# Tuning a nanobody against a Eubacteriales ATPase

The starting design is a 121-residue nanobody, modelled against a patch of helices, loops and a little strand on an ATPase from Eubacteriales. Every structure here, like every gain, loss or tie, is a computational estimate rather than a measurement.

The target, possibly one domain of the protein: MNKTAKTDNFLKAIKKYADEQRNAMRTEVEQLKEEKIKEAEKKAKYDSEKLIKDKLEAKRNEETSRLAKLTQEGQKKLFLERAEMTDSVFKKAEEKLALYTKTAEYSEKLMESAKNVAALFGGESCTLYLNEKDMDFADKIKTLFVGETEVCTDKTIKIGGLKGYCKTLSIVADETLDSKLGAQREWFIENSGLSVL

The starting binder: QVQLVESGGGLVQAGGSLRLSCAASGFGFSNEWLHWYRQAPGKEREWVAAIDLNQNTTHYADSVKGRFTISRDNAKNTVYLQMNSLKPEDTAVYYCNVYVVDDDDDPGLYWGQGTQVTVSA

Predicted complex (target, then binder):
Amino acid sequence: MNKTAKTDNFLKAIKKYADEQRNAMRTEVEQLKEEKIKEAEKKAKYDSEKLIKDKLEAKRNEETSRLAKLTQEGQKKLFLERAEMTDSVFKKAEEKLALYTKTAEYSEKLMESAKNVAALFGGESCTLYLNEKDMDFADKIKTLFVGETEVCTDKTIKIGGLKGYCKTLSIVADETLDSKLGAQREWFIENSGLSVL
Amino acid sequence: QVQLVESGGGLVQAGGSLRLSCAASGFGFSNEWLHWYRQAPGKEREWVAAIDLNQNTTHYADSVKGRFTISRDNAKNTVYLQMNSLKPEDTAVYYCNVYVVDDDDDPGLYWGQGTQVTVSA
């Protein structure tokens, strides 16, 4: 009877110890699982946030580039439209100048220009150039010059005015409307921001 | 009538400087181009410089460009020629000159008496 009772108490002690060790292992395994799950969640959150951030940055870069392209295309279109308007304005100006050259005011201005050229050449011999339509003024213009003076037509003078050349002085005096209109066009382009694309 | 009087000539060593003056009267000075010419012994008269009405445009012969400066004072009716870095070949009588149209629209070319410039080697 004492042998059996001692054996039963000994077996209970061994079973209790084994159950405690099994429960301690189970608890340790559950803690390791929780730690690994938390590590995986942190990594997944970090990777997800990084992916979202990287995609948003890439999308911002794409939109910034697309907007820059649209802005550049719009500026180019506006520039071309302004260039066309400039051409129209200066063509109309040329037409108005052609009508002006038929007026008495023009003939007075032409004589004034001839006097200015004569004063510049200071009595030196010269050659003068006119549009063919203005050759009726040639004899009157010559009376303003002290030196030998030849008056020729010049097809490059399309609107009007007078151009002179003095070989002795090596001077070209350009009082043409063509040159003055060309200078106004160049000034307008420089001051309006127009440039060739 | 139209009168031009040059002054400021003289004897100077090569590399020196002189300033010529031309006092003008008898015309609308501020309305006219003014010129300087020179004539060396045994040579034809040579154009030197010109200045416009408003002093914005000046012209020079190639032989004097960069050494001579033409200017004017419309308040004094005087045109000037500043001559720097003078050379013996600049030796000449210097004349001022003006083109003027009279009341009858007849053009006239008027000269001063000249002023002697001598540049020694």

Numbering runs sequentially along each chain, without an antibody scheme. In the binder's CDR1, W33 rests against the target's helical A119 and L120, while H35 hydrogen-bonds to their backbone. In the framework, Y37 hydrogen-bonds to target E124, and W47 covers target L169 and I171. H59 of CDR2 also meets I171. From CDR3, Y99 lies across target A118, A119 and V146, P107 against L144 and V146, and L109 against G123.

Each mutant is made from, and compared with, the best design so far, called the template.

## 1. H to V at position 35

Problem: Does valine at this CDR1 position improve on the template?

Solution: No, it is predicted to be a large step backward. H35 touches target L120 and hydrogen-bonds to the backbone of A119 and L120, whereas the mutant has no reliable pose. Valine's side chain cannot make those bonds, which may be why.

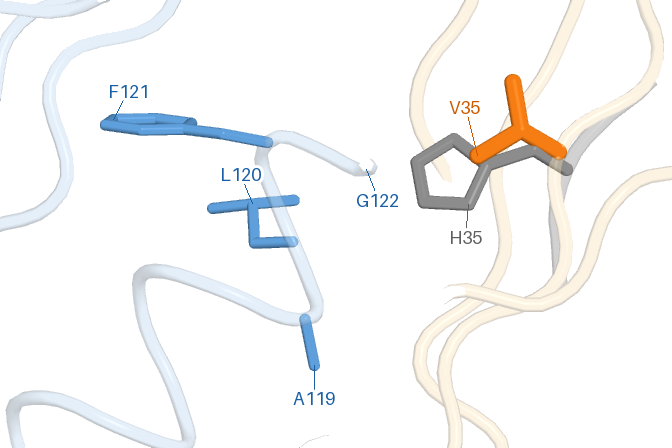
H to V at position 35, overlaid on the template's pose near target A119 and L120, with the old side chain gray, the new one orange and target residues blue. Dashes in these pictures mark polar contacts in a single prediction; the description keeps to bonds found in a majority of the models.

## 2. Y to F at position 99

Problem: With phenylalanine here in CDR3, is the complex more or less stable?

Solution: Much less stable, by prediction. Y99 packs against target A118, A119 and V146 and hydrogen-bonds to the L144 backbone. Without the hydroxyl, no convincing pose emerges. Perhaps an aromatic ring sits well here only when that bond secures it.

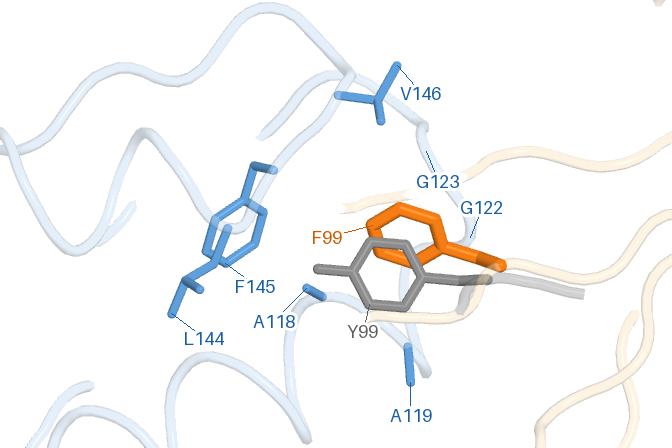
Y to F at position 99, with target A118, A119, L144 and V146.

## 3. H to F at position 35

Problem: With phenylalanine in place of the CDR1 histidine, how well does the nanobody bind?

Solution: Far less well, the prediction says, and its placement becomes uncertain. Phenylalanine keeps a flat ring but cannot hydrogen-bond to the backbone of target A119 and L120, so a ring alone seems insufficient.

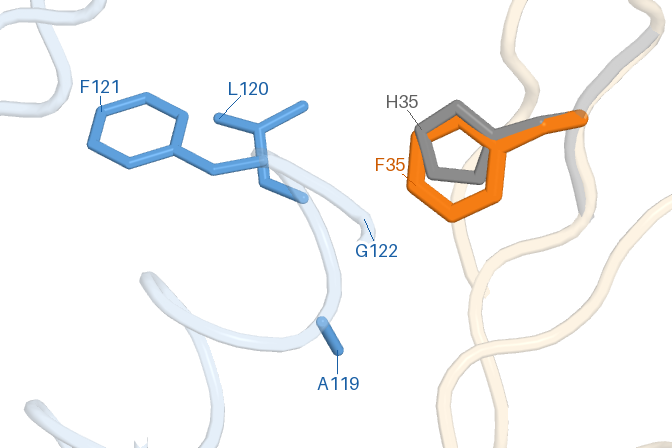
H to F at position 35, overlaid on the template's pose beside target A119 and L120.

## 4. H to Q at position 35

Problem: Is glutamine at the same site an improvement?

Solution: No, predicted binding falls sharply, and no dependable pose remains. Glutamine can donate hydrogen bonds, so the backbone of target A119 and L120 may require histidine's particular geometry as well as its polarity.

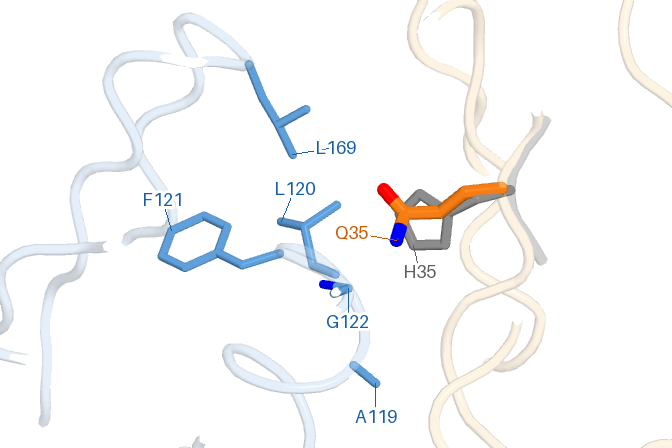
H to Q at position 35, overlaid on the template's pose near target A119, L120 and L169.

## 5. D to Q at position 105

Problem: If this CDR3 aspartate becomes glutamine, does the complex gain or lose stability?

Solution: It is predicted to lose a great deal. D105 only grazes target K115, yet the mutant cannot be placed with confidence. Lost attraction to the positive lysine could contribute, though so faint a contact hardly explains the drop.

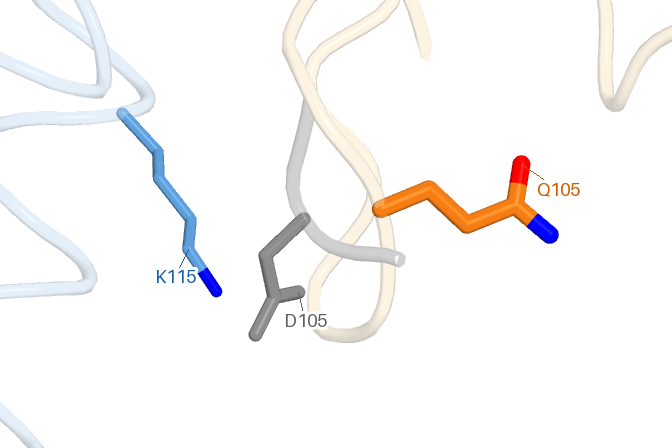
D to Q at position 105, with target K115.

## 6. N to R at position 97

Problem: How does binding fare with arginine at the base of CDR3?

Solution: It is expected to be much weaker. N97 just brushes target G122, and the mutant has no well-defined pose. A long, charged side chain may not fit beside this target loop.

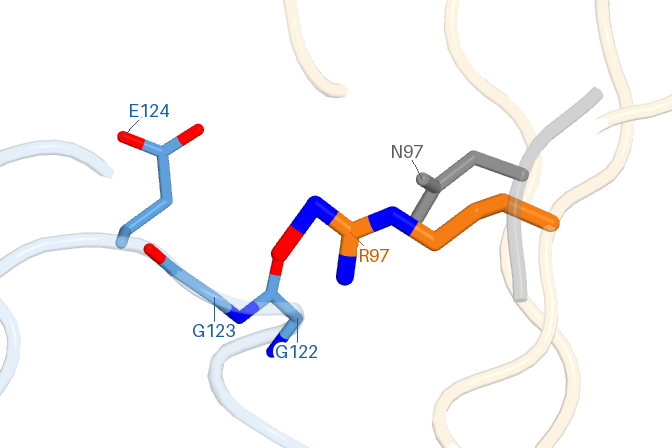
N to R at position 97, with target G122, G123 and E124.

## 7. H to N at position 59

Problem: Does asparagine at this CDR2 position beat the template?

Solution: No, it is a major predicted setback. H59 lies against I171 on the target's strand, while the mutant's placement is unreliable. The smaller amide probably covers that hydrophobic side chain less well than a ring does.

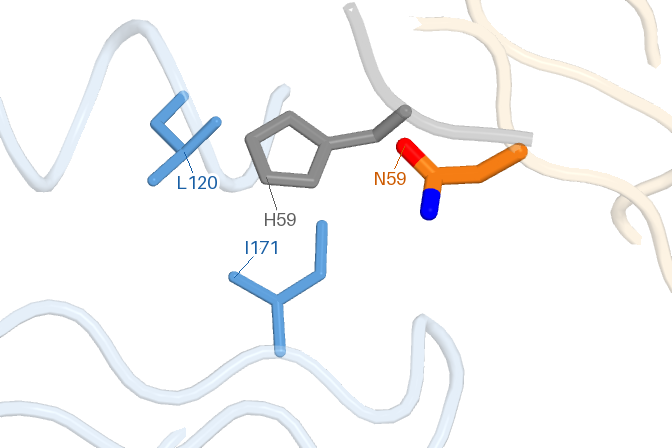
H to N at position 59, with target L120 and I171.

## 8. L to Y at position 109

Problem: Would tyrosine late in CDR3 make the complex more or less stable?

Solution: Far less stable, as modelled. L109 nestles against target G123, but the mutant finds no credible pose. Glycine lets a neighbor come close to the backbone, where a larger, rigid ring may lack room.

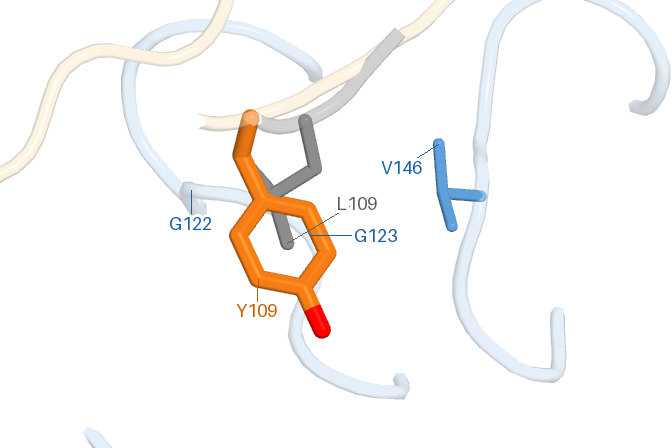
L to Y at position 109, with target G122, G123 and V146.

## 9. D to R at position 52

Problem: After this charge reversal in CDR2, how well does the nanobody bind?

Solution: Better than before, by prediction. D52 has no lasting contact with the target, while R52 just reaches the target's helical N116. Extra length or the changed charge may help, though this light touch is an incomplete explanation. The mutant becomes the template.

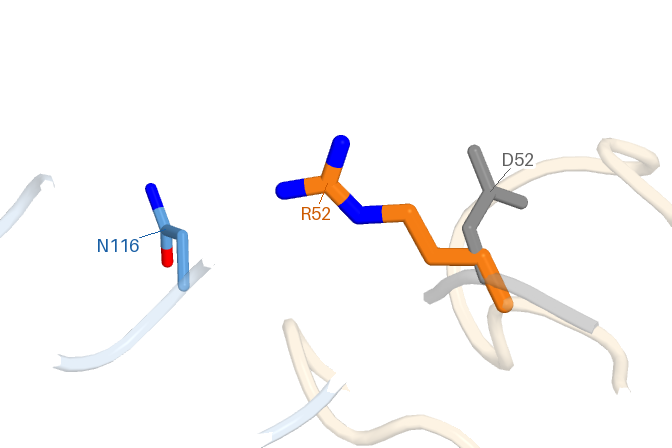
D to R at position 52, with target N116.

## 10. L to Q at position 109

Problem: Is glutamine an improvement over this CDR3 leucine?

Solution: No, it is a predicted step backward. In the current template, L109 packs against target G122 and V146. Q109 instead hydrogen-bonds to the G122 backbone, and binder Y99 picks up target G123. These gains apparently do not repay the lost nonpolar packing, and leucine stays.

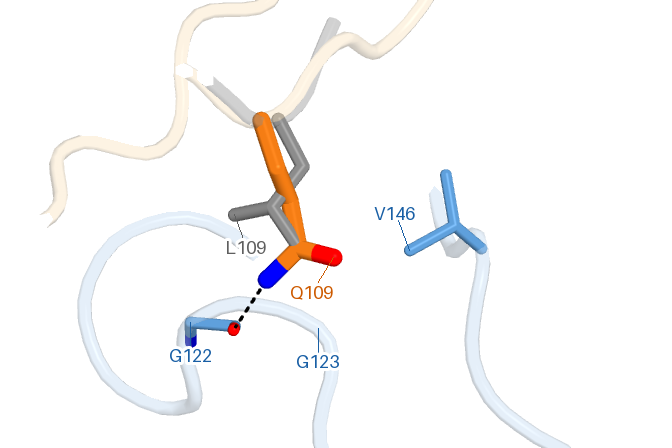
L to Q at position 109, with target G122, G123 and V146.

## 11. W to V at position 33

Problem: If valine replaces the CDR1 tryptophan, is the complex more or less stable?

Solution: More stable, as computed. V33 meets target A119 and L120 just as W33 does, and binder R52 gains a hydrogen bond to the backbone of target N116. Removing bulk may let the binder settle against the helix. V33 joins R52 in the template.

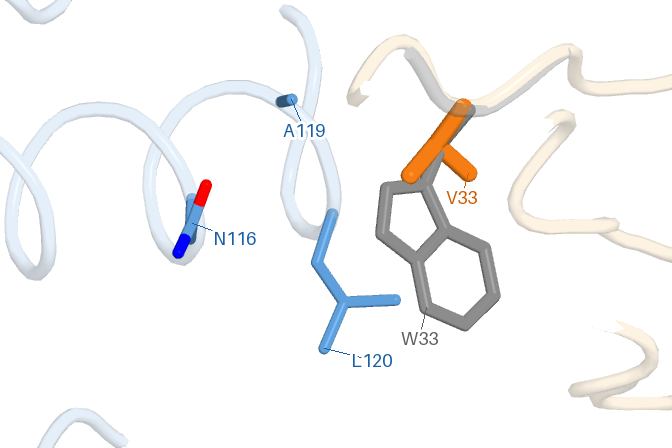
W to V at position 33, with target N116, A119 and L120.

## 12. V to M at position 33

Problem: How well does the nanobody bind with methionine there instead?

Solution: Much less well, according to the prediction. M33 still touches target A119 and L120, and binder H35 even adds packing against L120. The contacts do not explain the loss, although a longer side chain may fit less neatly. V33 stays.

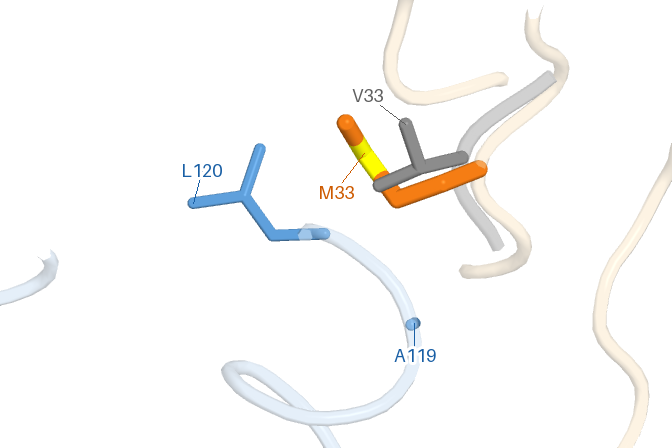
V to M at position 33, with target A119 and L120.

## 13. N to G at position 56

Problem: Does glycine here in CDR2 improve on the template?

Solution: No, predicted binding is on par. Neither residue makes steady contact with the target. Binder L109 gains a contact with target V146, to no evident benefit, and the template keeps N56.

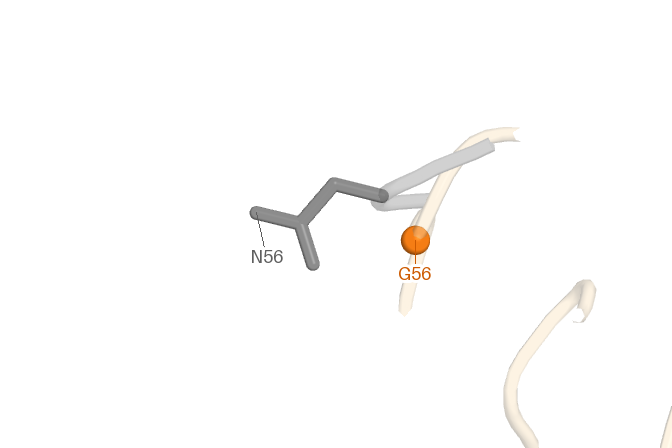
N to G at position 56, with no target residue close enough to draw.

## 14. Y to L at position 99

Problem: Would leucine in place of this CDR3 tyrosine raise or lower the complex's stability?

Solution: It raises predicted stability. L99 keeps target A118 and V146, trades A119 for G122, and gives up the bond to the L144 backbone. Elsewhere, new packing joins binder R52 to target N116, P107 to target T143, and L109 to target V146.

That hydrogen bond is therefore dispensable. Phenylalanine also lacks it and fares badly, albeit in an earlier template, so leucine's smaller, branched shape may be what helps. L99 is carried forward.

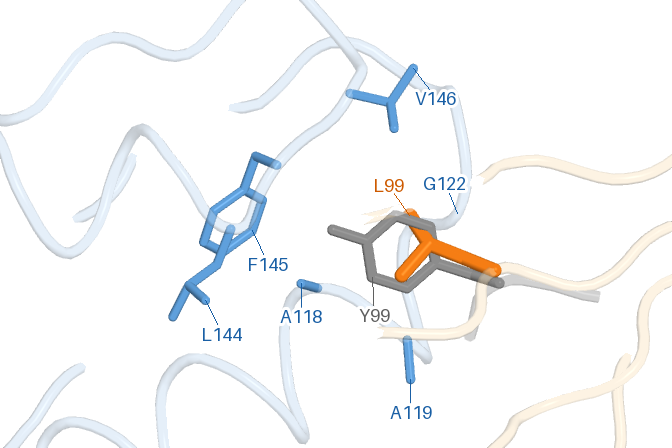
Y to L at position 99, with target A118, G122, L144 and V146.

## 15. V to I at position 33

Problem: After this CDR1 valine becomes isoleucine, how well does the nanobody bind?

Solution: It is expected to bind far less well. I33 retains target A119 and L120, and binder H35 gains packing against L120, but R52 loses both its hydrogen bond and its packing with target N116. Even one extra carbon may shift how the binder sits on the helix. The template is unchanged.

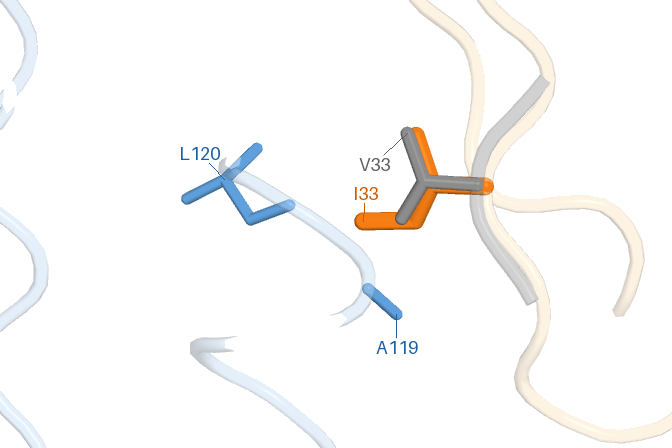
V to I at position 33, with target A119 and L120.

## 16. P to F at position 107

Problem: Is phenylalanine an improvement over the CDR3 proline?

Solution: No, modelled binding gets worse. P107 lies against target T143, L144 and V146, whereas F107 keeps only V146, and binder L109 loses touch with target G122. Proline's compact, rigid ring probably holds the loop in a suitable shape. The substitution is dropped.

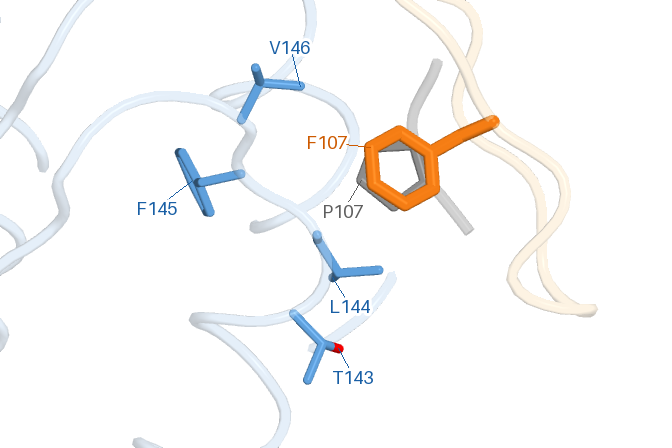
P to F at position 107, with target T143, L144 and V146.

## What this target wants

The best design combines D to R at position 52, W to V at position 33 and Y to L at position 99. It is predicted to bind far better than the start, with a confidently modelled interface.

Its sequence: QVQLVESGGGLVQAGGSLRLSCAASGFGFSNEVLHWYRQAPGKEREWVAAIRLNQNTTHYADSVKGRFTISRDNAKNTVYLQMNSLKPEDTAVYYCNVLVVDDDDDPGLYWGQGTQVTVSA

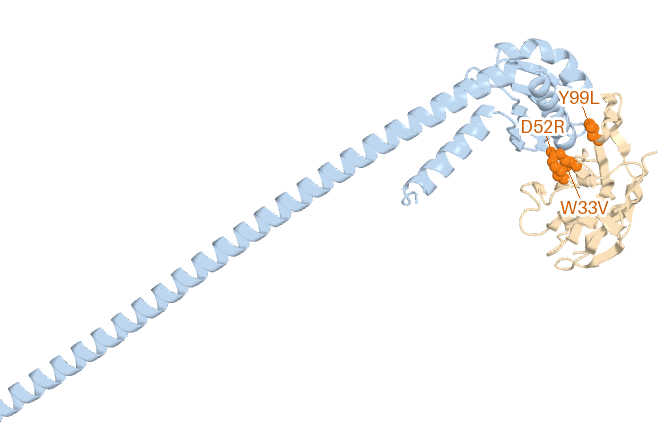
The final complex, with the target pale blue, the binder pale orange and side chains that differ from the start as orange spheres.

Along the target helix bearing N116, A119 and L120, the predictions favor a small valine at binder position 33, histidine at 35 for backbone hydrogen bonds, and arginine at 52 to reach N116. Over target L169 and I171 sit the binder's rings, W47 and H59. Binder N31 and Y37 add hydrogen bonds to target N116 and E124, respectively, though like W47 they are untested by substitution.

In CDR3, the predictions favor compact nonpolar side chains, with L99, P107 and L109 gathered around target V146 and the leucines also meeting target G122. They also favor keeping N97 and the acidic D105. In the final model, D105 forms a salt bridge with target K115, which binder V101 also touches.

The computed results argue against enlarging V33, replacing either interface histidine, neutralizing D105, or placing arginine at 97, phenylalanine at 99 or 107, or tyrosine or glutamine at 109. On this surface, a close fit appears to matter more than added bulk.